A phenylalanine on a strand of the target, uracil phosphoribosyltransferase from Bifidobacterium adolescentis, marks this binding site, with leucines beside it and charged residues around the rim. The binder is a helical minibinder of 84 residues. All structures and outcomes here are computed predictions, with no laboratory measurement behind them.

Target sequence: MDIHVLNHPLVDHKLTVLRDKNTPSSTFRELVSELVMLEAYEATRDIEVVDKPIETPVAPMIGKHIAAPAPIIVPVLRAGLGMLDGMTKMIPSAEVGFLGMKRDEENPTQQITYANRLPEDLTGRQCFLIDPMLATGGTLVAATHYLAERGAKDITAVCILGAPEGLKFVEENLDPSIKFKLVLCAVDEKLNDKCYIVPGLGDAGDRLYGVID

Starting binder: SARAGLLEAYRDVFAAIGDEPVAELEREVYFFILFYAPTERNQRILRGLLAFVRDIVSPEDEDAYDELVRASEEYMDELDRRRQ

Backbone model:
Amino acid sequence: MDIHVLNHPLVDHKLTVLRDKNTPSSTFRELVSELVMLEAYEATRDIEVVDKPIETPVAPMIGKHIAAPAPIIVPVLRAGLGMLDGMTKMIPSAEVGFLGMKRDEENPTQQITYANRLPEDLTGRQCFLIDPMLATGGTLVAATHYLAERGAKDITAVCILGAPEGLKFVEENLDPSIKFKLVLCAVDEKLNDKCYIVPGLGDAGDRLYGVID
Amino acid sequence: SARAGLLEAYRDVFAAIGDEPVAELEREVYFFILFYAPTERNQRILRGLLAFVRDIVSPEDEDAYDELVRASEEYMDELDRRRQ
Repeated sequence: MDIHVLNHPLVDHKLTVLRDKNTPSSTFRELVSELVMLEAYEATRDIEVVDKPIETPVAPMIGKHIAAPAPIIVPVLRAGLGMLDGMTKMIPSAEVGFLGMKRDEENPTQQITYANRLPEDLTGRQCFLIDPMLATGGTLVAATHYLAERGAKDITAVCILGAPEGLKFVEENLDPSIKFKLVLCAVDEKLNDKCYIVPGLGDAGDRLYGVID
Repeated sequence: SARAGLLEAYRDVFAAIGDEPVAELEREVYFFILFYAPTERNQRILRGLLAFVRDIVSPEDEDAYDELVRASEEYMDELDRRRQ
């Protein structure tokens, strides 16, 4: 499995502030966008480009544009929505799709897709799954396989934190025929008994938006 | 104001939808609208997200959903007028 953990002092600094329990939600949202932009830079090293003739104010030249068909960004709902700002800022030509999945209560090892707004055919599309937390890995595997069933063969997951248990689960359960890459800011120590990443950053949704209750 | 109307319509839709995945989606969609909607790119994403919510809204909630869409479009139109 192709795993890229960012190794950069700015990532370390931003992540330290992100983790701090005293960091307010507005700063947390800014840092998520900034970290995701740095992750997108790493995640798109192999993105296909084509020649594009342009004119600068000084001269004509041959530039580059991201090749069609456009890549698609798929946030794993719900917390993945907070990562869209950074991803779409870095890849403005990307389309955004939506996929809703939940654990099957009758078969807890399985996921149910309850809704989607995705193209019917993803053949030739580079796909980016975004989810701030790779905890158990079940949703990520299910979402990756769902995209692959629609023809996606090149899938990159972008997460902020991962746990070793989740990384292992993805490696063991992901269809090996899929070209899969995982980009992370850090891999933490473990999951706790409530499946929170330790030391982690808390609940990403609560940190992004505040606790409603 | 258009923003206040949007918040009220949004809450009406998601207060009527009961179960865990939709309730958690309510919180994320609400805050995406509040904090990320000002750009033309994010307005396009918001319209896609509203269409996604449409697919999971039950029939008895369709009027509240229609009001959410209307309030969202008014808010986005207000932002566009300020840029013009």

Each step is made on the running best and compared with it, beginning with the starting binder.

What does Leu25Trp + Phe35Trp do? It is probably disfavored by the calculation and is dropped. On binder helix 2, Leu25 rests against target Leu77, and Phe35 against target Arg29 and Tyr209. The variant cannot be placed reliably, perhaps because tryptophan is too bulky for at least one spot.

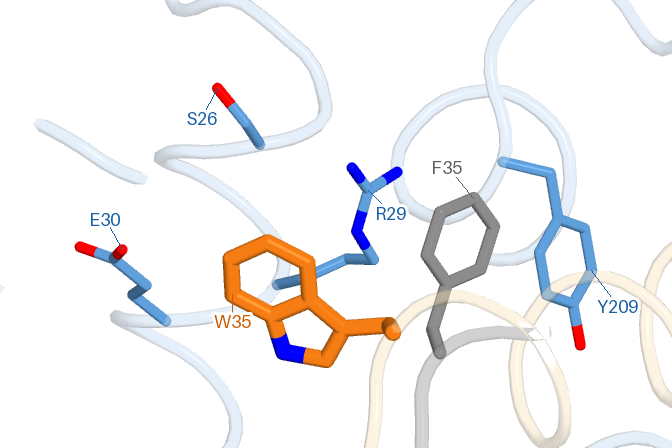
Phe35Trp, with the old side chain gray, the new one orange, and target Ser26, Arg29, Glu30 and Tyr209 blue. In every panel, a dashed line is a polar contact in that particular model; only those that persist from model to model count as bonds in the text.

How does Glu28Arg + Phe52Met fare? The calculation disfavors it. Binder Glu28 lies against target Arg78 and Tyr209, while Phe52, on binder helix 3, covers target Leu77, Phe98 and Ala115 through Arg117. No dependable pose emerges; charge repulsion and loss of the ring are both plausible causes.

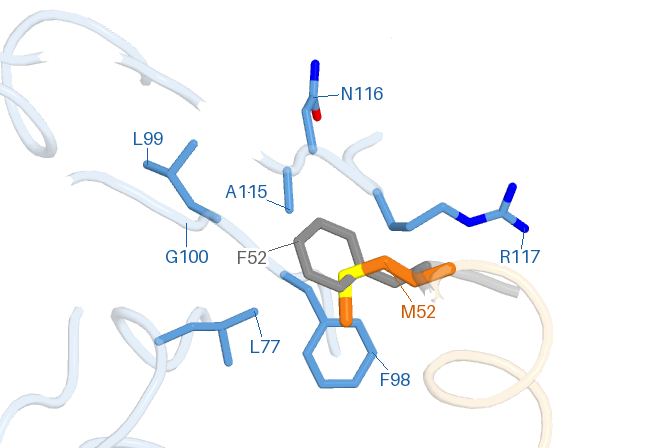
Phe52Met near target Leu77, Phe98 and Arg117.

What follows from Val29Phe + Gly48Asp? This pair is disfavored. Val29 on binder helix 2 only grazes target Leu81, as Gly48 on helix 3 does target Phe98. The new arrangement is uncertain, but a large ring may crowd the interface, and a carboxylate may suit an aromatic neighbor poorly.

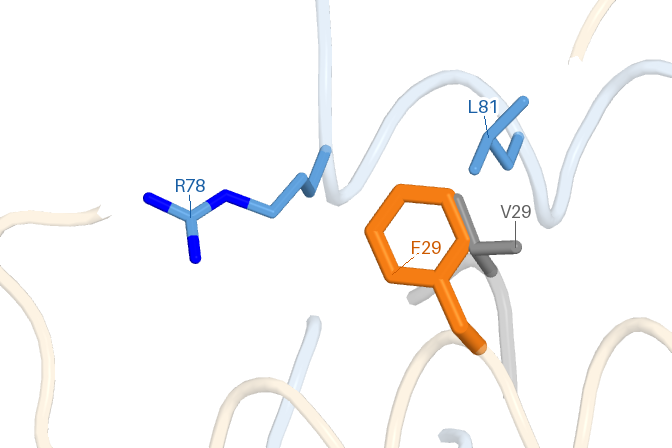
Val29Phe beside target Arg78 and Leu81.

And Glu28Val + Leu49Trp? It is disfavored by the calculation, with no trustworthy pose. Valine would shorten the binder's reach toward target Arg78 and remove a complementary charge. Tryptophan might overfill the space where Leu49, on binder helix 3, meets target Leu81 and Phe98.

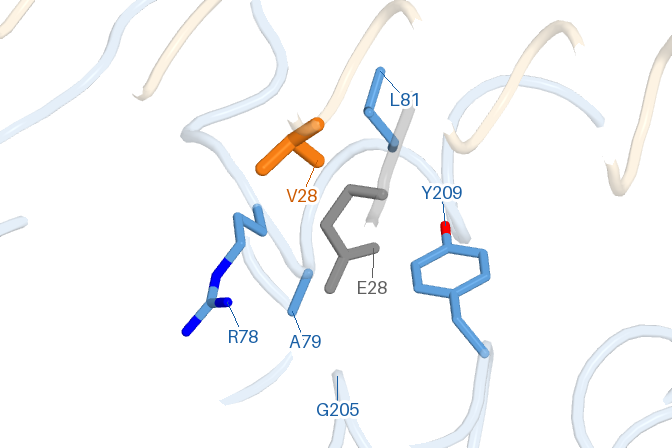
Glu28Val near target Arg78, Leu81 and Tyr209.

Where does Glu28Gln + Phe52Trp rank? The calculation disfavors it and leaves its contacts unresolved. Glutamine keeps glutamate's shape but lacks its charge near target Arg78, and tryptophan enlarges the ring over target Phe98. At least one of these positions seems sensitive even to a related side chain.

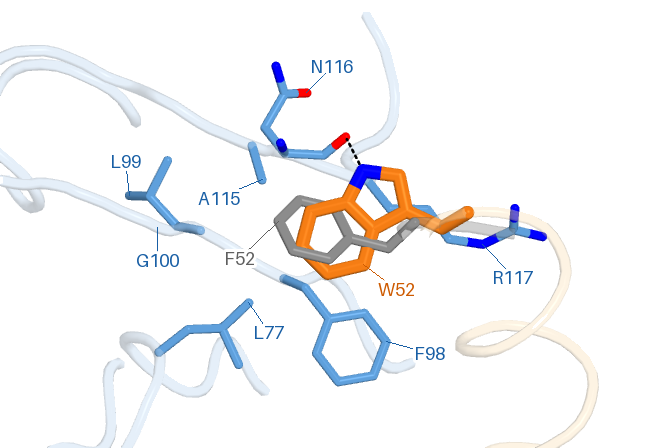
Phe52Trp with target Leu77, Phe98 and Ala115.

What happens with Val29Leu + Tyr36Pro? The step is disfavored. Tyr36, in the loop after binder helix 2, leans on target Arg29 and Asp85. Proline removes that ring and constrains the backbone, while leucine adds bulk near target Leu81. Either could explain why the variant finds no clear placement.

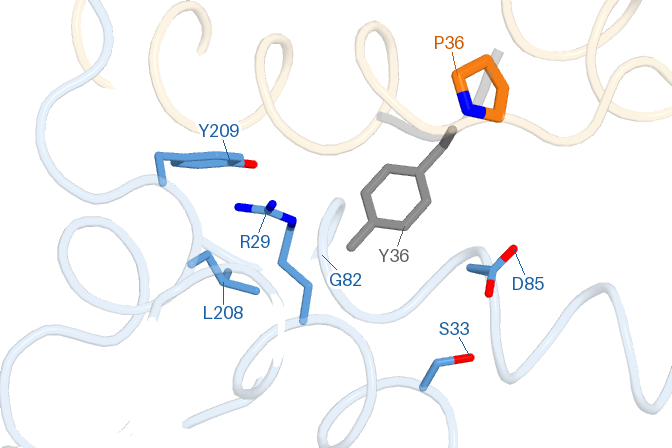
Tyr36Pro near target Arg29, Asp85 and Tyr209.

How is Phe31Lys + Asp61Asn judged? The calculation is indifferent, so the starting binder stays. On binder helix 2, lysine touches target Tyr209 and Ile212 just as phenylalanine does, suggesting that a ring is not essential there. Binder position 61, in a loop, has no lasting target contact in either form.

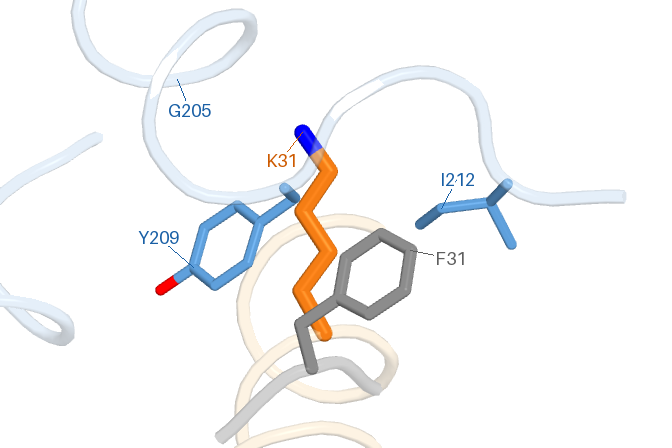
Phe31Lys beside target Gly205, Tyr209 and Ile212.

What comes of Leu25Ile + Arg41Gln? It is neither favored nor disfavored, and is not kept. Binder Ile25 retains target Leu77 and adds target Tyr114. On binder helix 3, Gln41 trades arginine's hydrogen bond with target Thr88 for one to the backbone of target Pro92. Gains and losses may cancel.

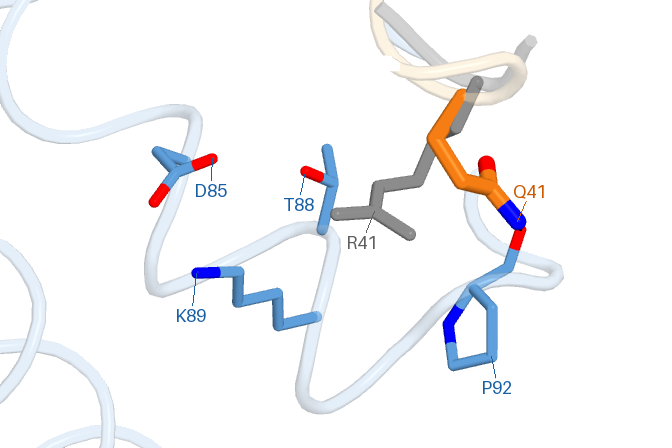
Arg41Gln with target Thr88, Lys89 and Pro92.

What about Leu49Met + Phe52Ser? The calculation disfavors the pair and cannot settle its pose. Both original binder residues press against target Phe98. Methionine is more flexible than leucine, and small, polar serine cannot cover what a ring covers, so lost hydrophobic packing is a likely reason.

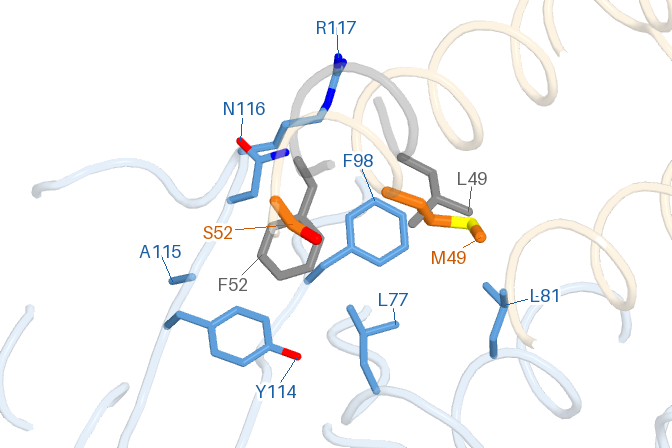
Leu49Met + Phe52Ser near target Leu77, Leu81 and Phe98.

How does Pro21Glu + Ala51Leu compare? It is strongly favored by the calculation and becomes the running best. Early in binder helix 2, Pro21 touches target Lys102 and Tyr114; glutamate keeps the lysine contact, brings an opposite charge and hydrogen-bonds to the backbone of target Arg103. On binder helix 3, Leu51 lies against target Arg117, which alanine hardly reaches. Binder Asp19 and Arg27 also gain salt bridges to target Lys102 and Asp203, respectively. The credit cannot be divided between the replacements.

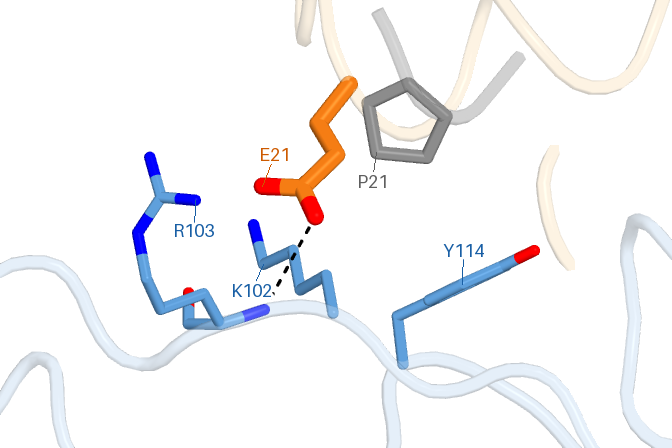
Pro21Glu beside target Lys102, Arg103 and Tyr114.

What does Asp19Trp + Asn42Asp bring? It is strongly disfavored, and its geometry is uncertain. Tryptophan in the binder loop cannot keep the salt bridge to target Lys102. Asn42, on binder helix 3, hydrogen-bonds to target Asp85, so aspartate there would probably turn an attraction into a repulsion.

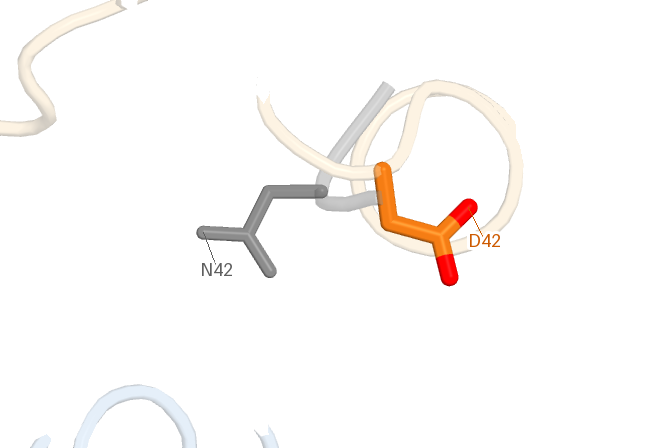
Asn42Asp, with the old binder laid onto the new pose and no target residue near enough to draw.

Where does Leu25Ile + Leu51Glu land? The calculation strongly disfavors it and offers no reliable pose. Binder Leu25 contacts target Leu77 and Arg78, and Leu51 contacts target Arg117. Since Leu25Ile appears in an earlier neutral pair, suspicion leans toward Leu51Glu, although the background differs. Nonpolar packing along that arginine may matter more than an opposite charge.

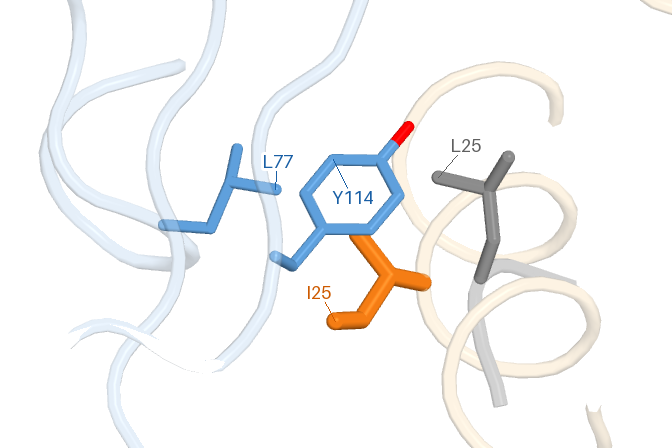
Leu25Ile near target Leu77 and Tyr114, with the old binder laid onto the new pose.

What is the effect of Tyr10Leu + Ile56Leu? Strongly favored by the calculation, this pair is carried forward. Position 10 on binder helix 1 has no steady target contact, and position 56 on helix 3 meets target Tyr114 before and after. Leucine may suit the helices or their packing better, but the contacts do not explain so large a gain.

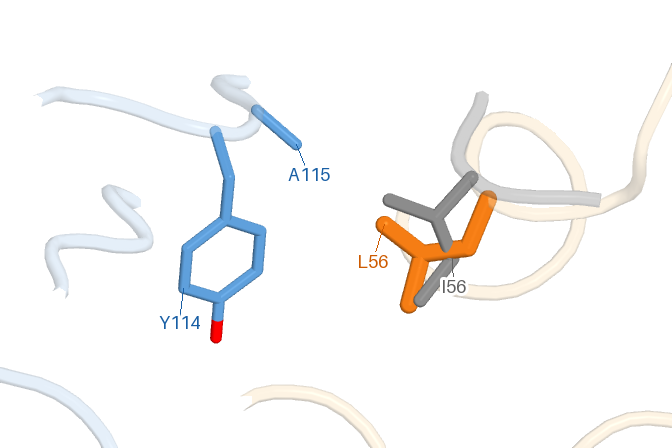
Ile56Leu beside target Tyr114 and Ala115.

And Arg54Ala + Asp66Arg? The calculation has no real preference, and the running best stands. These positions, on binder helices 3 and 4, stay out of steady contact with the target, which may be why altering their charges matters little.

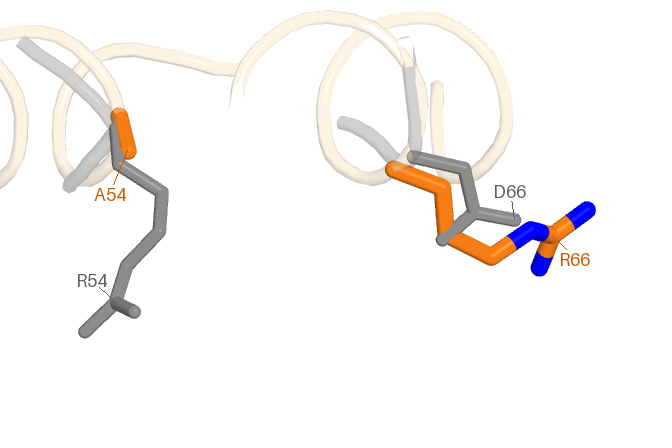
Arg54Ala + Asp66Arg, with no target residue close enough to show.

How does Phe31Gly + Leu34Arg turn out? It is slightly favored and becomes the running best. On binder helix 2, glycine only brushes target Tyr209, where the ring makes full contact, and position 34 has no steady target partner either way. The ring again seems dispensable, though the contacts leave the small gain unexplained.

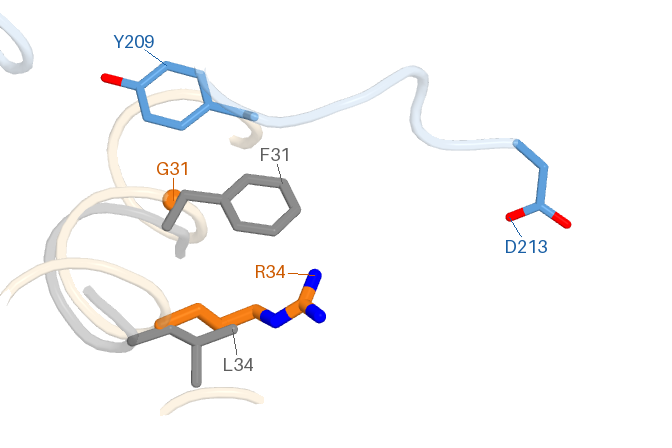
Phe31Gly + Leu34Arg with target Tyr209 and Asp213.

What results from Phe52Tyr + Asp55Trp? The calculation strongly disfavors it, and no convincing placement remains. Binder Phe52 now nestles among target Leu77, Phe98 through Gly100 and Tyr114 through Arg117, where an added hydroxyl may not fit. Replacing Asp55, a turn along the same helix, also removes a salt bridge to target Arg117. Either could be responsible.

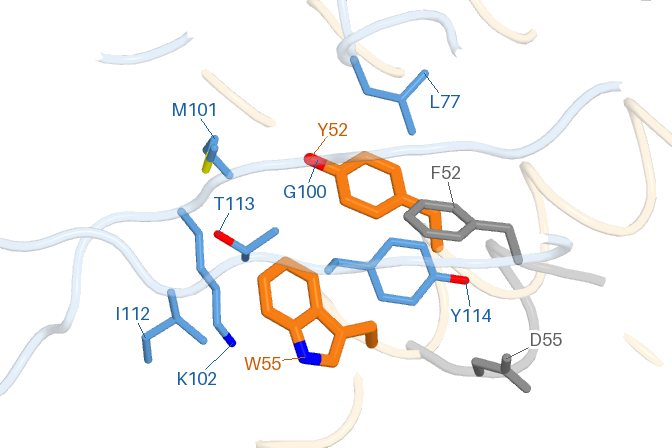
Phe52Tyr + Asp55Trp near target Leu77, Gly100, Lys102 and Tyr114.

How is Glu26Leu + Phe32Tyr ranked? It is disfavored by the calculation. On binder helix 2, position 26 has no steady target contact, while Tyr32 settles against target Leu81 and Leu84, where phenylalanine only skims the surface. However, binder Glu21 loses its hydrogen bond to target Arg103, and binder Glu24 its salt bridge to target Arg78. These losses may outweigh the added packing and the salt bridges formed elsewhere.

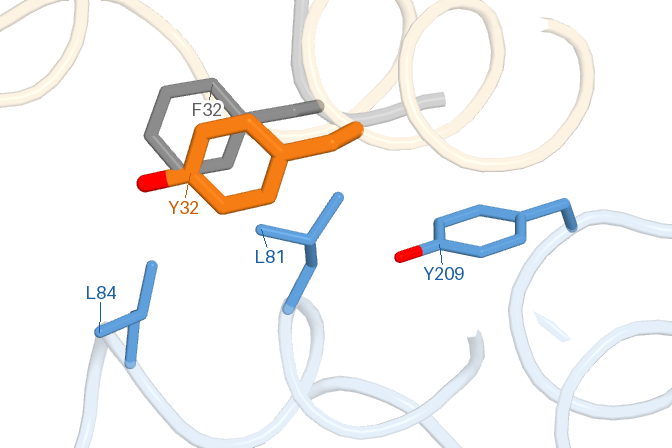
Phe32Tyr beside target Leu81, Leu84 and Tyr209.

What does Glu21Asp + Tyr30Glu do? It comes out about level and is not retained. The shorter binder Asp21 still touches target Lys102, but lacks the hydrogen bond to target Arg103 and sits near the like charge of target Glu105. Position 30 on the same helix has no steady target contact. That hydrogen bond therefore seems not to be essential by itself.

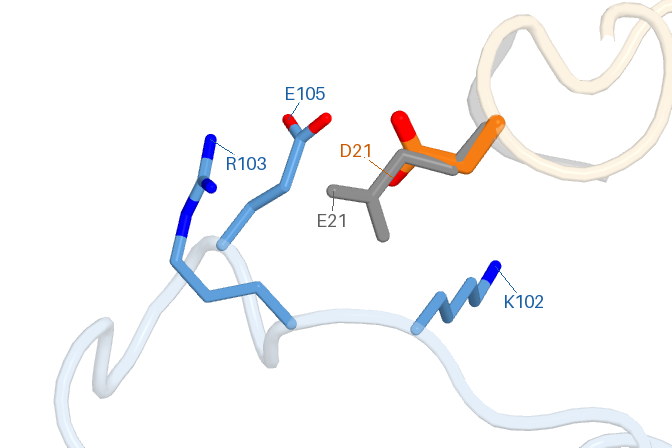
Glu21Asp with target Lys102, Arg103 and Glu105.

What happens with Arg44Asp + Gly48Asp? The calculation disfavors it. On binder helix 3, position 44 loses a faint contact with target Pro92, while Asp48 gains a salt bridge to target Arg117. Binder Phe52 meanwhile loses contact with target Leu99 and Tyr114, so the bridge may cost packing. Both steps containing Gly48Asp are disfavored, though neither isolates it.

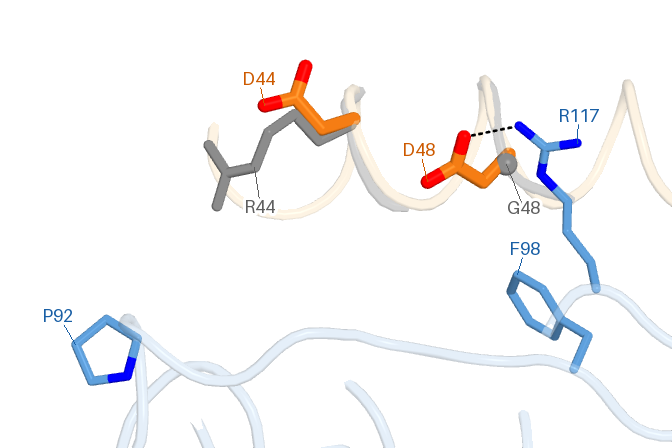
Arg44Asp + Gly48Asp near target Pro92, Phe98 and Arg117.

The overall best carries Tyr10Leu + Pro21Glu + Phe31Gly + Leu34Arg + Ala51Leu + Ile56Leu, and the calculation strongly favors it over the start.

Final binder: SARAGLLEALRDVFAAIGDEEVAELEREVYGFIRFYAPTERNQRILRGLLLFVRDLVSPEDEDAYDELVRASEEYMDELDRRRQ

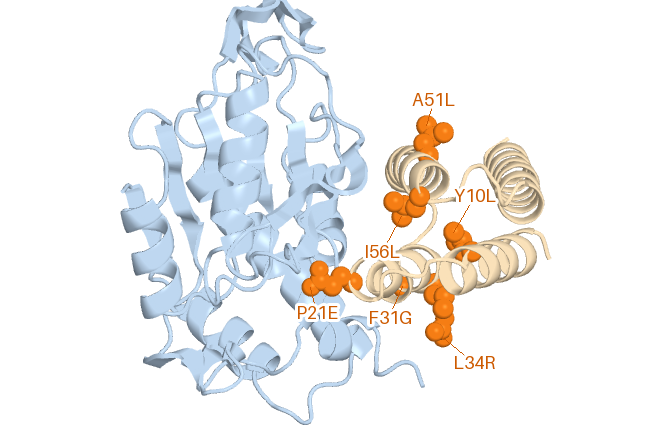
The whole final complex, with the target pale blue, the binder pale orange and side chains that differ from the start as orange spheres.

For this target, the predictions favor a closely fitted hydrophobic center: binder Phe52, Leu49 and Leu25 over target Phe98, Leu81 and Leu77, flanked by binder Leu51 and Leu56 against target Arg117 and Tyr114. Around it they favor complementary charges, with binder acids at 19 and 21 by target Lys102, at 24 and 28 by target Arg78 and at 55 by target Arg117, and binder Arg27 facing target Asp203 and Asp206. The favored designs also keep binder Phe35 and Tyr36 on target Arg29, and a neutral binder Asn42 near target Asp85. Binder position 31 needs no ring.

Because the replacements come in pairs, single-position lessons remain inferences. The predictions lean against changing binder Phe52, removing the acid at 19, 28 or 55, adding an acid at 42, 48 or 51, putting proline at 36, and introducing bulkier side chains at 25, 29, 35 or 49.